# Substitutions in a minibinder directed at an N-acetyltransferase domain-containing protein

The target was an N-acetyltransferase domain-containing protein from Mucoromycotina.

Target sequence: MPVKIIQLPSNSDTPIEDHVFKGIANLLPQLSQSAPPLTKDRLQSVLASPLTVVLVAIDDHAEIVGMLTLACFDAVTGRRAHIEDVVVDDKCRGQGAGKLLLLEAIQIAQHKLHAATIDLTSRPEREAANRLYQKVGFVQRQTNVYRYAE

Starting binder sequence: GMSEAEKLAAAFVKAKDKKEIDKAAKAIAKYFKENGANMSESDVRQEFFQFLVAGDVEGAKEFIEKYLN

Modelled complex:
């Protein structure tokens, strides 16, 4: 059975259920080895952020097996969407969850949020992820990304 | 008194862990089968998860009622 993509609600009146929080927290080490542990406060802050959407993929046991963050902001040149935090549980790779997450995020960005552009960044060594992004319709750009290091 | 659909919806939406989710999904699947519908426990978990994350007992109740009619 394919996974189901669920958008987490953005309202702050409903506490995040422990099952949902633990499912997301369990995925994050697979995305980043050095990321600090997720807290419920940080997840609630993300969900309450304007123009921010968190998607989860759930399997037929109601376990969270993937996620992404879709974040938009308005610039003078138009609304820009970024896809961040794309991760699928290693145990569930090859079942199409990453593709379904990306397709839903693109649909939301284009049709609900009306973003002028949809971008993501990815390390070059993430070969399988990079193939998936291209298969879904992303095109590699020739541009520099600069991080302020002070 | 609460209808059976409302009781089942509340049990799923208010579930706090996987064990409670599985129990509620089993009860909903059984209820559908008893009333001439067919939705497996797996399908129940996936279809109703949206109501759990939203805290939406009424939405879950309405889904049950619509699915049976």
């Amino acid at each position: 059975m394919p996974v189901k993509i669920i958008q987490l609600p953005s309202n702050s009146d409903t506490p995040i259920e422990d099952h949902v929080f633990k499912g997301i927290a369990n995925l994050l080490p697979q995305l980043s080895q050095s990321a600090p542990p997720l807290t419920k406060d940080r997840l609630q802050s993300v969900l309450a952020s304007p123009l921010t959407v968190v998607l989860v993929a759930i399997d037929d046991h109601a376990e969270i097996v993937g996620m992404l963050t879709l974040a938009c902001f308005d610039a003078v040149t138009g609304r820009r969407a970024h896809i961040e935090d794309v991760v699928v549980d290693d145990k569930c790779r090859g079942q199409g969850a990453g593709k379904l997450l990306l397709l839903e995020a693109i649909q939301i960005a284009q049709h609900k949020l009306h973003a002028a552009t949809i971008d993501l960044t990815s390390r070059p060594e993430r070969e399988a992820a990079n193939r998936l992004y291209q298969k879904v319709g992303f095109v590699q750009r020739q541009t520099n990304v600069y991080r302020y290091a002070e | 008194g609460m209808s059976e659909a409302e009781k089942l919806a509340a049990a799923f939406v208010k579930a706090k862990d996987k064990k409670e989710i599985d129990k509620a999904a089993k009860a909903i699947a059984k209820y559908f089968k008893e009333n001439g519908a067919n939705m497996s426990e797996s399908d129940v978990r996936q279809e109703f998860f949206q109501f759990l994350v939203a805290g939406d007992v009424e939405g879950a109740k309405e889904f049950i009622e619509k699915y049976l009619n």

All structures and outcomes below are computational predictions, not laboratory measurements.

## 1. Asp43 to Glu and Ala54 to Arg

The predicted effect of Asp43 to Glu with Ala54 to Arg, both in binder helix 3, was improved binding relative to the starting design. The longer Glu43 reached target Met1, whereas Asp43 had no steady partner. Ala54 had grazed target Pro9 and Thr14, but Arg54 made no lasting contact. Binder Gln46 lost its hydrogen bond to the backbone of target Asp59. Neither substitution could be credited alone, and both were carried forward.

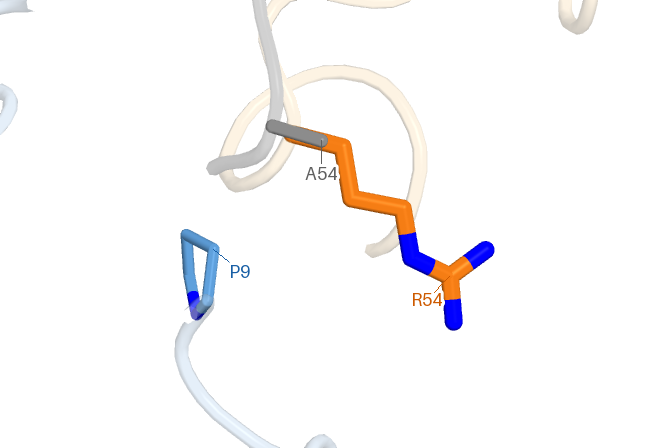
Ala54 to Arg near target Pro9, with the old side chain in gray, the new one in orange and target residues in blue. Throughout, dashed lines are the polar contacts of just the one model drawn; the text follows the consensus of the predictions, so the two can differ.

## 2. Leu52 to Tyr

The computed consequence of Leu52 to Tyr was strengthened binding. Both residues lay against target Glu17 from helix 3, so the contacts did not explain the gain. A flat aromatic ring with a polar tip may suit this partly polar surface better than leucine. Tyr52 was kept.

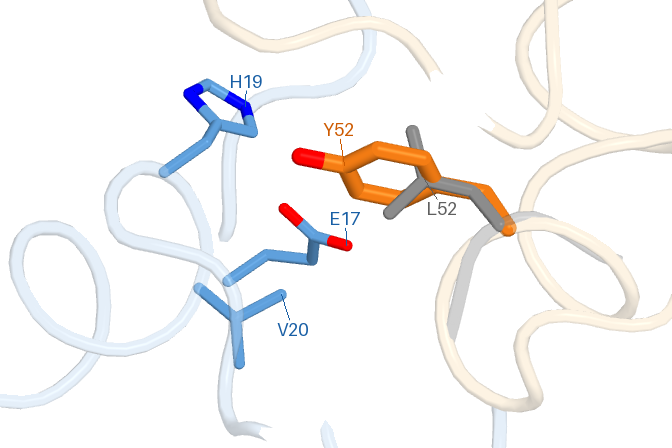
Leu52 to Tyr, with target Glu17, His19 and Val20.

## 3. Gln50 to Arg

The Gln50 to Arg variant was compared with the best design so far, and its predicted binding was about equivalent. Arginine preserved this helix 3 position's contact with target Ile6 but brought a positive charge near target Lys4. Any repulsion was apparently small or offset. Gln50 remained.

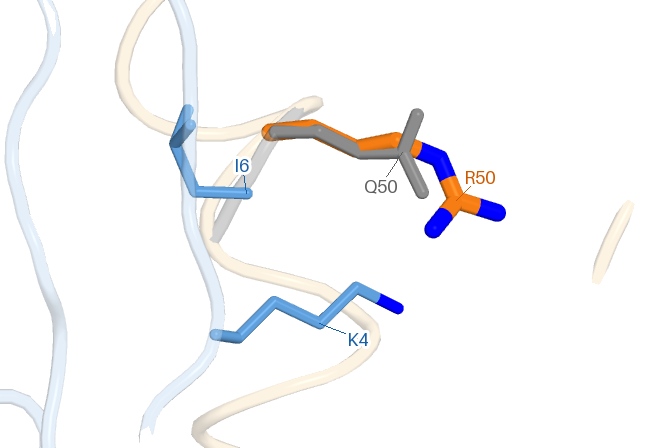
Gln50 to Arg, with target Lys4 and Ile6.

## 4. Val13 to Phe

Val13 to Phe was predicted to be strongly unfavorable for binding. Valine, in binder helix 1, had only brushed target Glu17, yet the variant could not be placed confidently on the target. The bulky ring may have disturbed the binder's own packing. It was rejected.

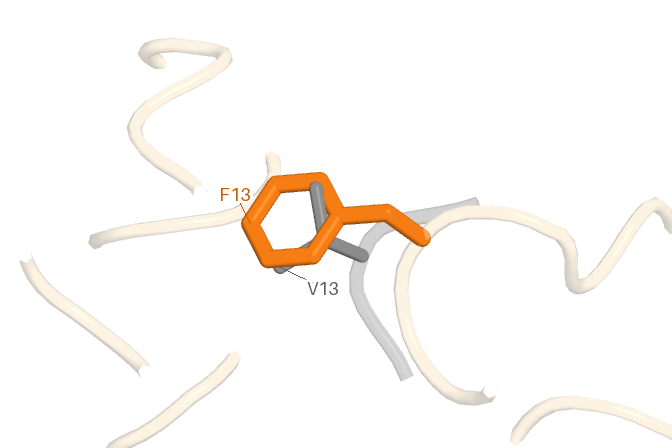
Val13 to Phe, overlaid on the earlier design's pose, with no target residue near enough to be drawn.

## 5. Phe49 to Leu

With Phe49 to Leu, the binder ranked far below the best design so far in predicted binding. From helix 3, phenylalanine had contacted target His19, Val20, Ile58 and Ala62; leucine kept only Ile58 and Ala62, probably underfilling this largely hydrophobic patch. The binder shifted, and its Lys18 lost target His19, His61 and Glu63. New polar contacts, including a salt bridge from binder Lys14 to target Glu17, did not compensate. Phe49 stayed.

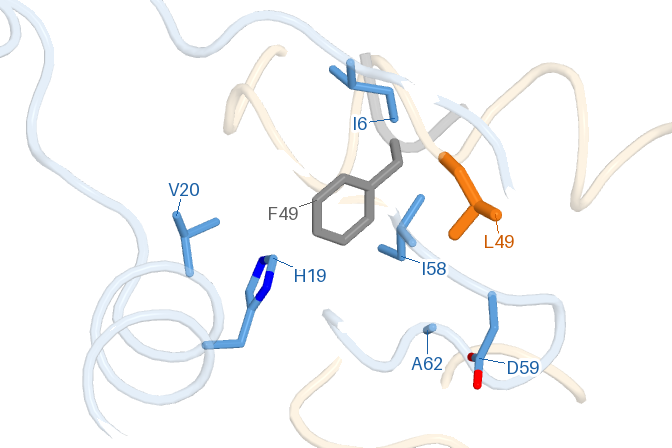
Phe49 to Leu, with target residues including His19, Val20, Ile58 and Ala62.

## 6. Gln46 to Val

The modelled effect of Gln46 to Val was a reduction in binding. Glutamine, in helix 3, had hydrogen-bonded to the backbone of target Pro2 and Ile58 while resting against Lys4, Asp59 and Asp60. Valine, whose side chain cannot form hydrogen bonds, touched only Lys4 and Asp60. The missing bonds probably outweighed a new contact between binder Ser42 and target Asp60. Gln46 was retained.

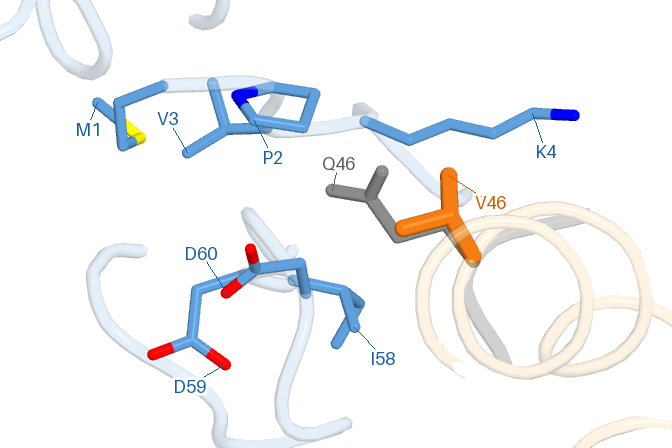
Gln46 to Val, with target residues including Pro2, Lys4, Ile58 and Asp60.

## 7. Lys18 to Glu and Glu47 to Pro

Together, Lys18 to Glu and Glu47 to Pro greatly weakened predicted binding, and no reliable pose emerged. Lys18, in helix 2, had touched target His19, His61 and Glu63 and hydrogen-bonded to the His61 backbone. Glu47 had formed a salt bridge with target Lys4. Glu18 might be repelled by target Glu63, while proline would remove the bridge and could distort helix 3. These effects were not separable, and neither substitution was kept.

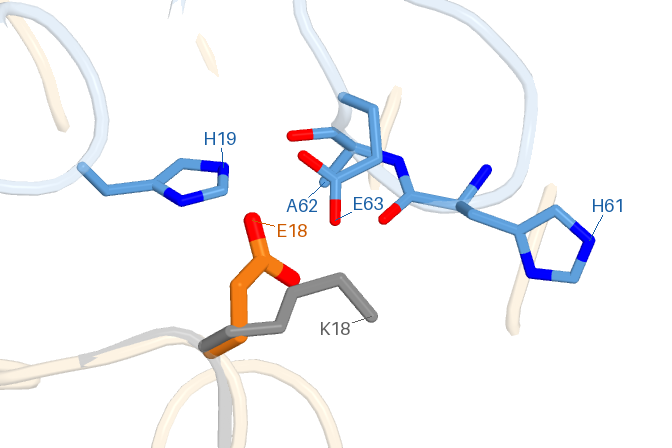
Lys18 to Glu, overlaid on the earlier design's pose, with target His19, His61, Ala62 and Glu63.

## 8. Tyr52 to Ala

Assessed against the best design so far, Tyr52 to Ala was predicted to bind much worse. Tyrosine had rested on target Glu17, whereas the alanine variant had no dependable placement. A methyl group was probably too small to cover this surface. Tyr52 stayed.

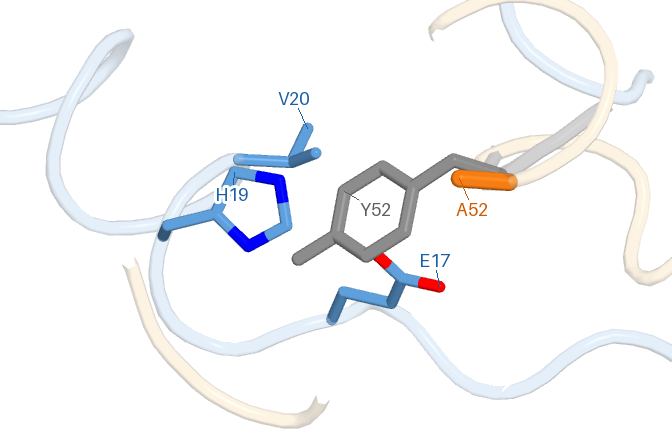
Tyr52 to Ala, with target Glu17, His19 and Val20.

## 9. Ser42 to Gly

Ser42 to Gly was favorable for predicted binding. Serine, in helix 3, had lightly touched target Met1 and Asp60, and glycine only skimmed Asp60. These marginal contacts did not account for the improvement, although removing the side chain may have eased the local fit. Gly42 was carried forward, in a design whose Tyr52 touched target His19 as well as Glu17.

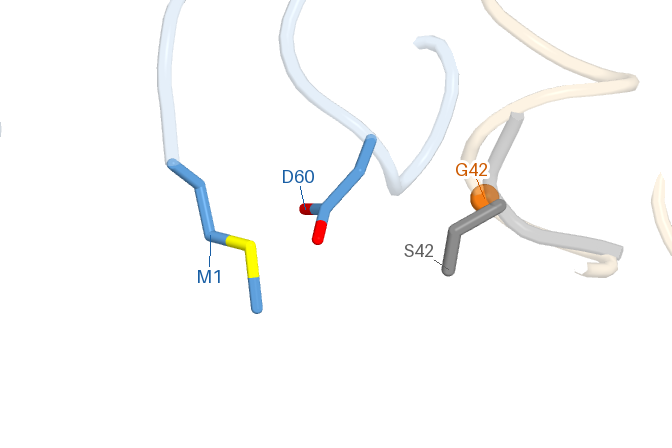
Ser42 to Gly, with target Met1 and Asp60.

## 10. Tyr52 to Trp

With Tyr52 to Trp, predicted binding fell far below that of the best design so far. Tryptophan left target Glu17, hydrogen-bonded to His19 and reached Ile58 and Ala62. The binder shifted, gaining a salt bridge between its Arg45 and target Asp60, but its Lys18 lost target His19, His61 and Glu63. The larger ring seemed incompatible with the original pose and was rejected.

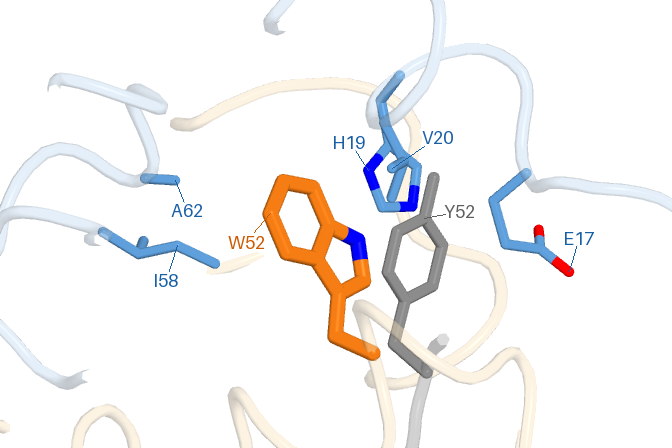
Tyr52 to Trp, with target Glu17, His19, Val20, Ile58 and Ala62.

## 11. Tyr52 to Lys

The predicted effect of Tyr52 to Lys was reduced binding. Lysine formed a salt bridge with target Glu17 but gave up His19, while binder Phe49 gained target Ile6. Charge pairing, which competes with solvation by water, apparently could not replace the ring's broad contact. Tyr52 was retained.

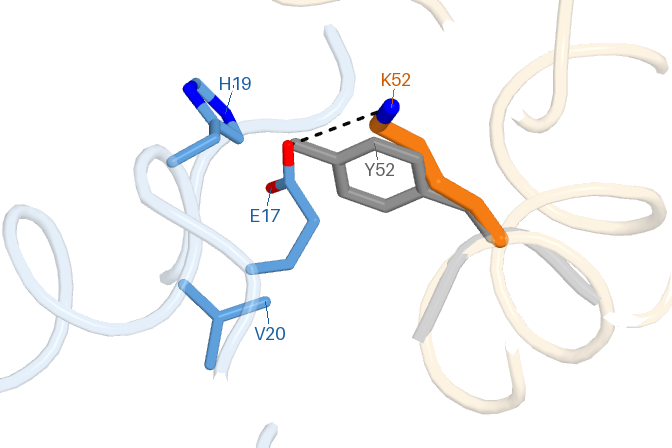
Tyr52 to Lys, with target Glu17, His19 and Val20.

## 12. Lys18 to Ser and Tyr52 to Glu

The computed consequence of Lys18 to Ser with Tyr52 to Glu was much weaker binding. The short serine held none of lysine's target contacts. Glu52 still touched target Glu17 and His19 and hydrogen-bonded to the histidine, but placed like charges together at Glu17. Binder Phe49 exchanged target Val20 and Ala62 for Ile6, and binder Val53 lost target Leu8. Either substitution could have been responsible, and both were discarded.

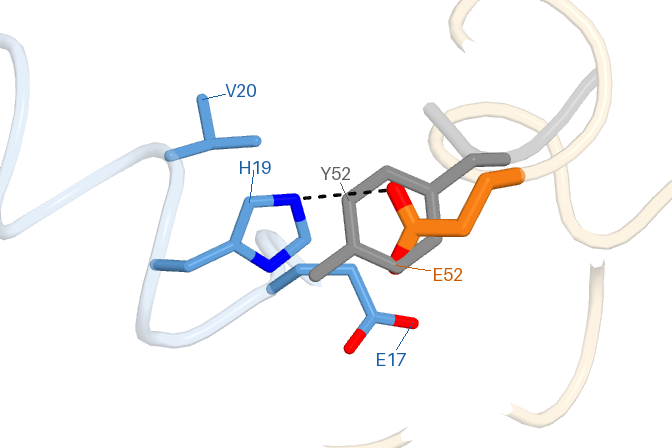
Tyr52 to Glu, with target Glu17, His19 and Val20.

## 13. Gln46 to Met and Val53 to Ile

The variant combining Gln46 to Met and Val53 to Ile was judged worse in predicted binding than the best design so far. Methionine lay along target Pro2 to Lys4, Asp59 and Asp60, but lacked glutamine's backbone hydrogen bonds. Ile53, in helix 3, added target Ile6 to valine's partners, Leu8 and Pro9, and binder Arg54 gained a hydrogen bond to the backbone of target Gln7. The decline was consistent with a need for the amide at position 46, as in trial 6, although Ile53 may have contributed. Neither was adopted.

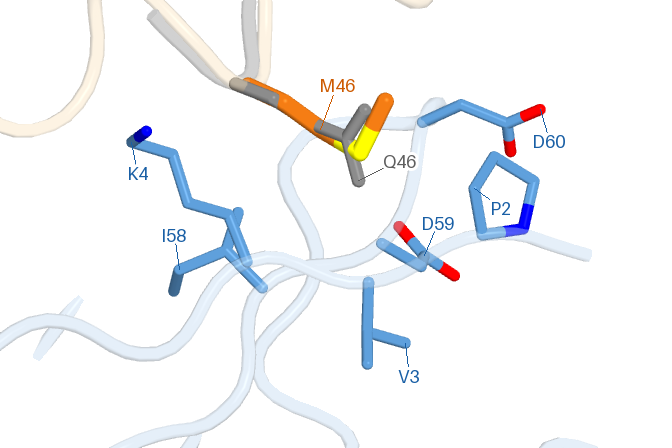
Gln46 to Met, with target Pro2, Val3, Lys4, Ile58, Asp59 and Asp60.

## 14. Gly42 to Arg and Tyr52 to Lys

Gly42 to Arg with Tyr52 to Lys was predicted to be highly unfavorable for binding. Arg42 formed a salt bridge with target Asp60, which glycine had only skimmed. Lys52 again paired with target Glu17 and lost His19, and binder Gln46 lost target Lys4. Because Lys52 alone had cost less in trial 11, Arg42 probably added a penalty despite its salt bridge. The pair was rejected.

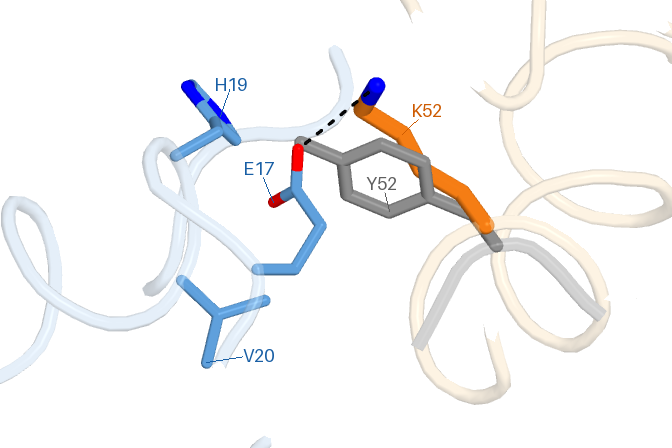
Tyr52 to Lys in the double variant, with target Glu17, His19 and Val20.

## 15. Phe49 to Trp

With Phe49 to Trp, the binder placed well below the best design so far, a large predicted loss. Tryptophan kept target Val20, Ile58 and Ala62 and added Ile6, Leu8, Val56 and Ile64, but lost His19. Binder Val53 also lost target Leu8. Since the smaller leucine had fared poorly too, shape appeared to matter more here than the extent of hydrophobic contact. Phe49 remained.

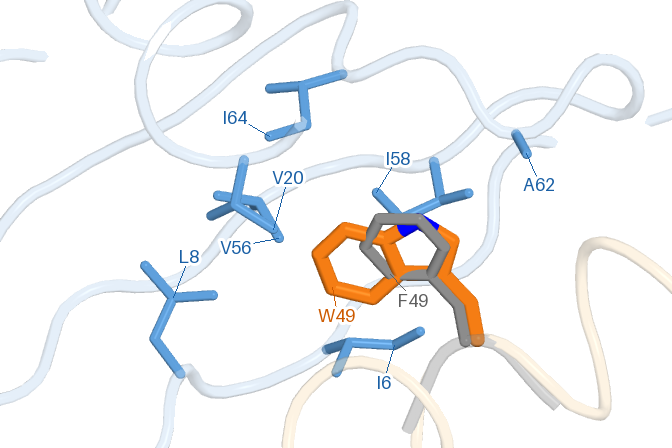
Phe49 to Trp, with target Ile6, Leu8, Val20, Val56, Ile58, Ala62 and Ile64.

## 16. Phe49 to Leu with Gly42 present

The modelled effect of Phe49 to Leu, now in the design carrying Gly42, was a large reduction in binding. As in trial 5, leucine lost target His19 and Val20, the pose moved, and binder Lys18 let go of target His19, His61 and Glu63. The recurrence suggested that the phenyl ring helped set the binder's orientation. Leucine was not kept.

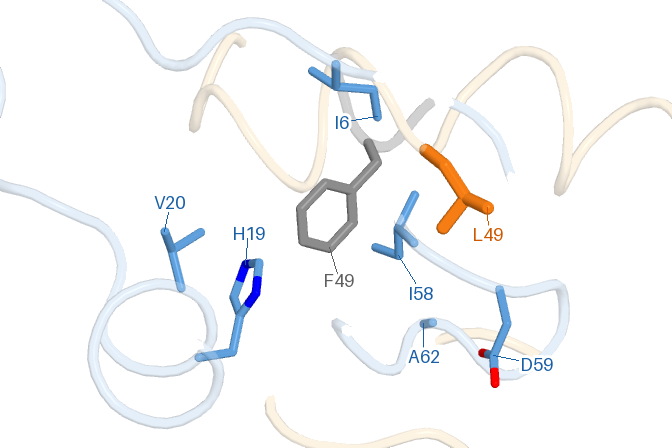
Phe49 to Leu, with target residues including His19, Val20, Ile58 and Ala62.

## 17. Val53 to Arg

The predicted consequence of Val53 to Arg was severely weakened binding. Valine had nestled against target Leu8 and Pro9, whereas the arginine variant yielded no trustworthy pose. A long, charged side chain was probably ill suited to this nonpolar spot. Val53 stayed.

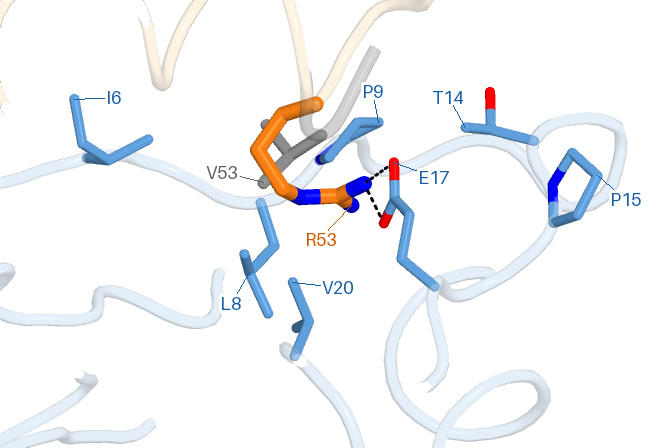
Val53 to Arg, with target residues including Ile6, Leu8, Pro9 and Val20.

## 18. Tyr52 to Val

Compared with the best design so far, the Tyr52 to Val variant was predicted to bind far worse. Valine scarcely reached target Glu17 and His19, and binder Lys18 lost target His19, His61 and Glu63. Like alanine, it seemed too short to support this side of the interface, and it was discarded.

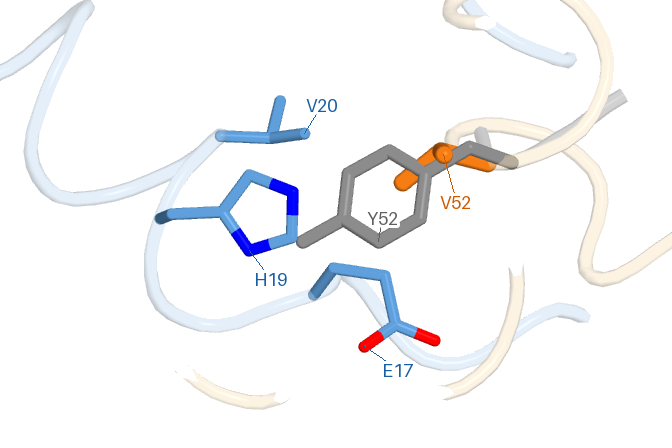
Tyr52 to Val, with target Glu17, His19 and Val20.

## 19. Lys18 to Met

Lys18 to Met was strongly unfavorable for predicted binding. Methionine kept target His19 but lost Glu63 and the hydrogen bond to the His61 backbone, and binder Ile21 lost target His19. As methionine is similarly long and flexible, this single substitution pointed to lysine's charged amino group as the important feature. Lys18 was retained.

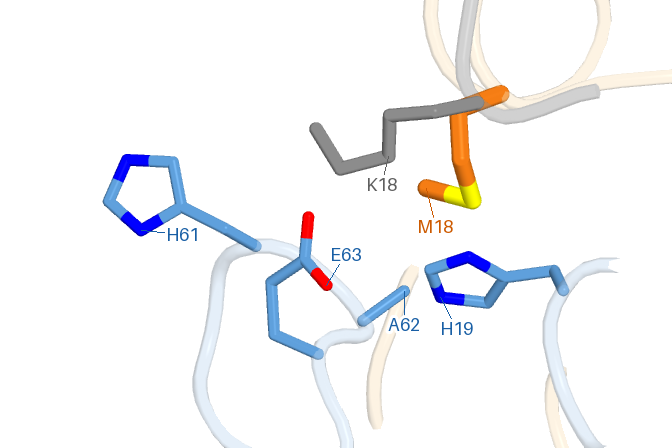
Lys18 to Met, with target His19, His61, Ala62 and Glu63.

## Final design

The best design overall came from trial 9 and carried Ser42 to Gly, Asp43 to Glu, Leu52 to Tyr and Ala54 to Arg. It was predicted to bind far better than the starting design, with a confidently modelled interface.

Final binder sequence: GMSEAEKLAAAFVKAKDKKEIDKAAKAIAKYFKENGANMSEGEVRQEFFQFYVRGDVEGAKEFIEKYLN

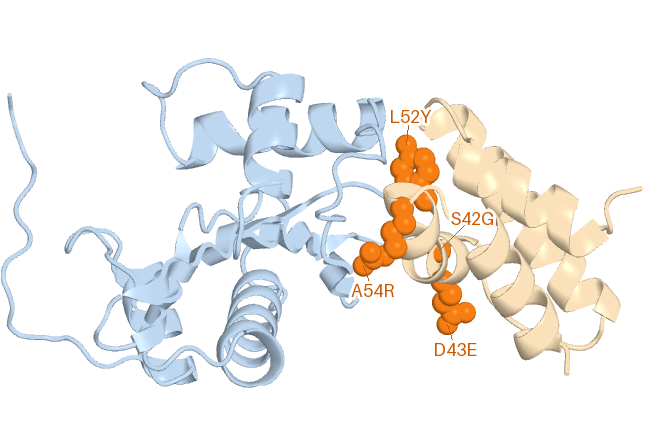
The final complex, with the target in pale blue, the binder in pale orange and side chains differing from the start as orange spheres.

## What the predictions favored

The predictions favored a closely fitted set of nonpolar and aromatic side chains on binder helix 3: Phe49 against target His19, Val20, Ile58 and Ala62, Tyr52 across target Glu17 and His19, and a compact hydrophobic residue such as Val53 beside target Leu8 and Pro9.

Around these, they favored polar groups able to reach the target backbone, namely the Gln46 amide at target Pro2 and Ile58 and the Lys18 amine at target His61. Binder Arg45 also bonded to the backbone of target Asp60, Glu47 paired with target Lys4, and Ile21 touched target His19, although none was tested alone. Glycine was preferred at binder position 42, and position 50 tolerated arginine.

The predictions disfavored smaller or larger replacements for binder Phe49 and Tyr52, nonpolar residues at positions 18 and 46, arginine at 53 and phenylalanine at 13. Additional salt bridges or hydrophobic contacts did not rescue variants that gave up the existing fit.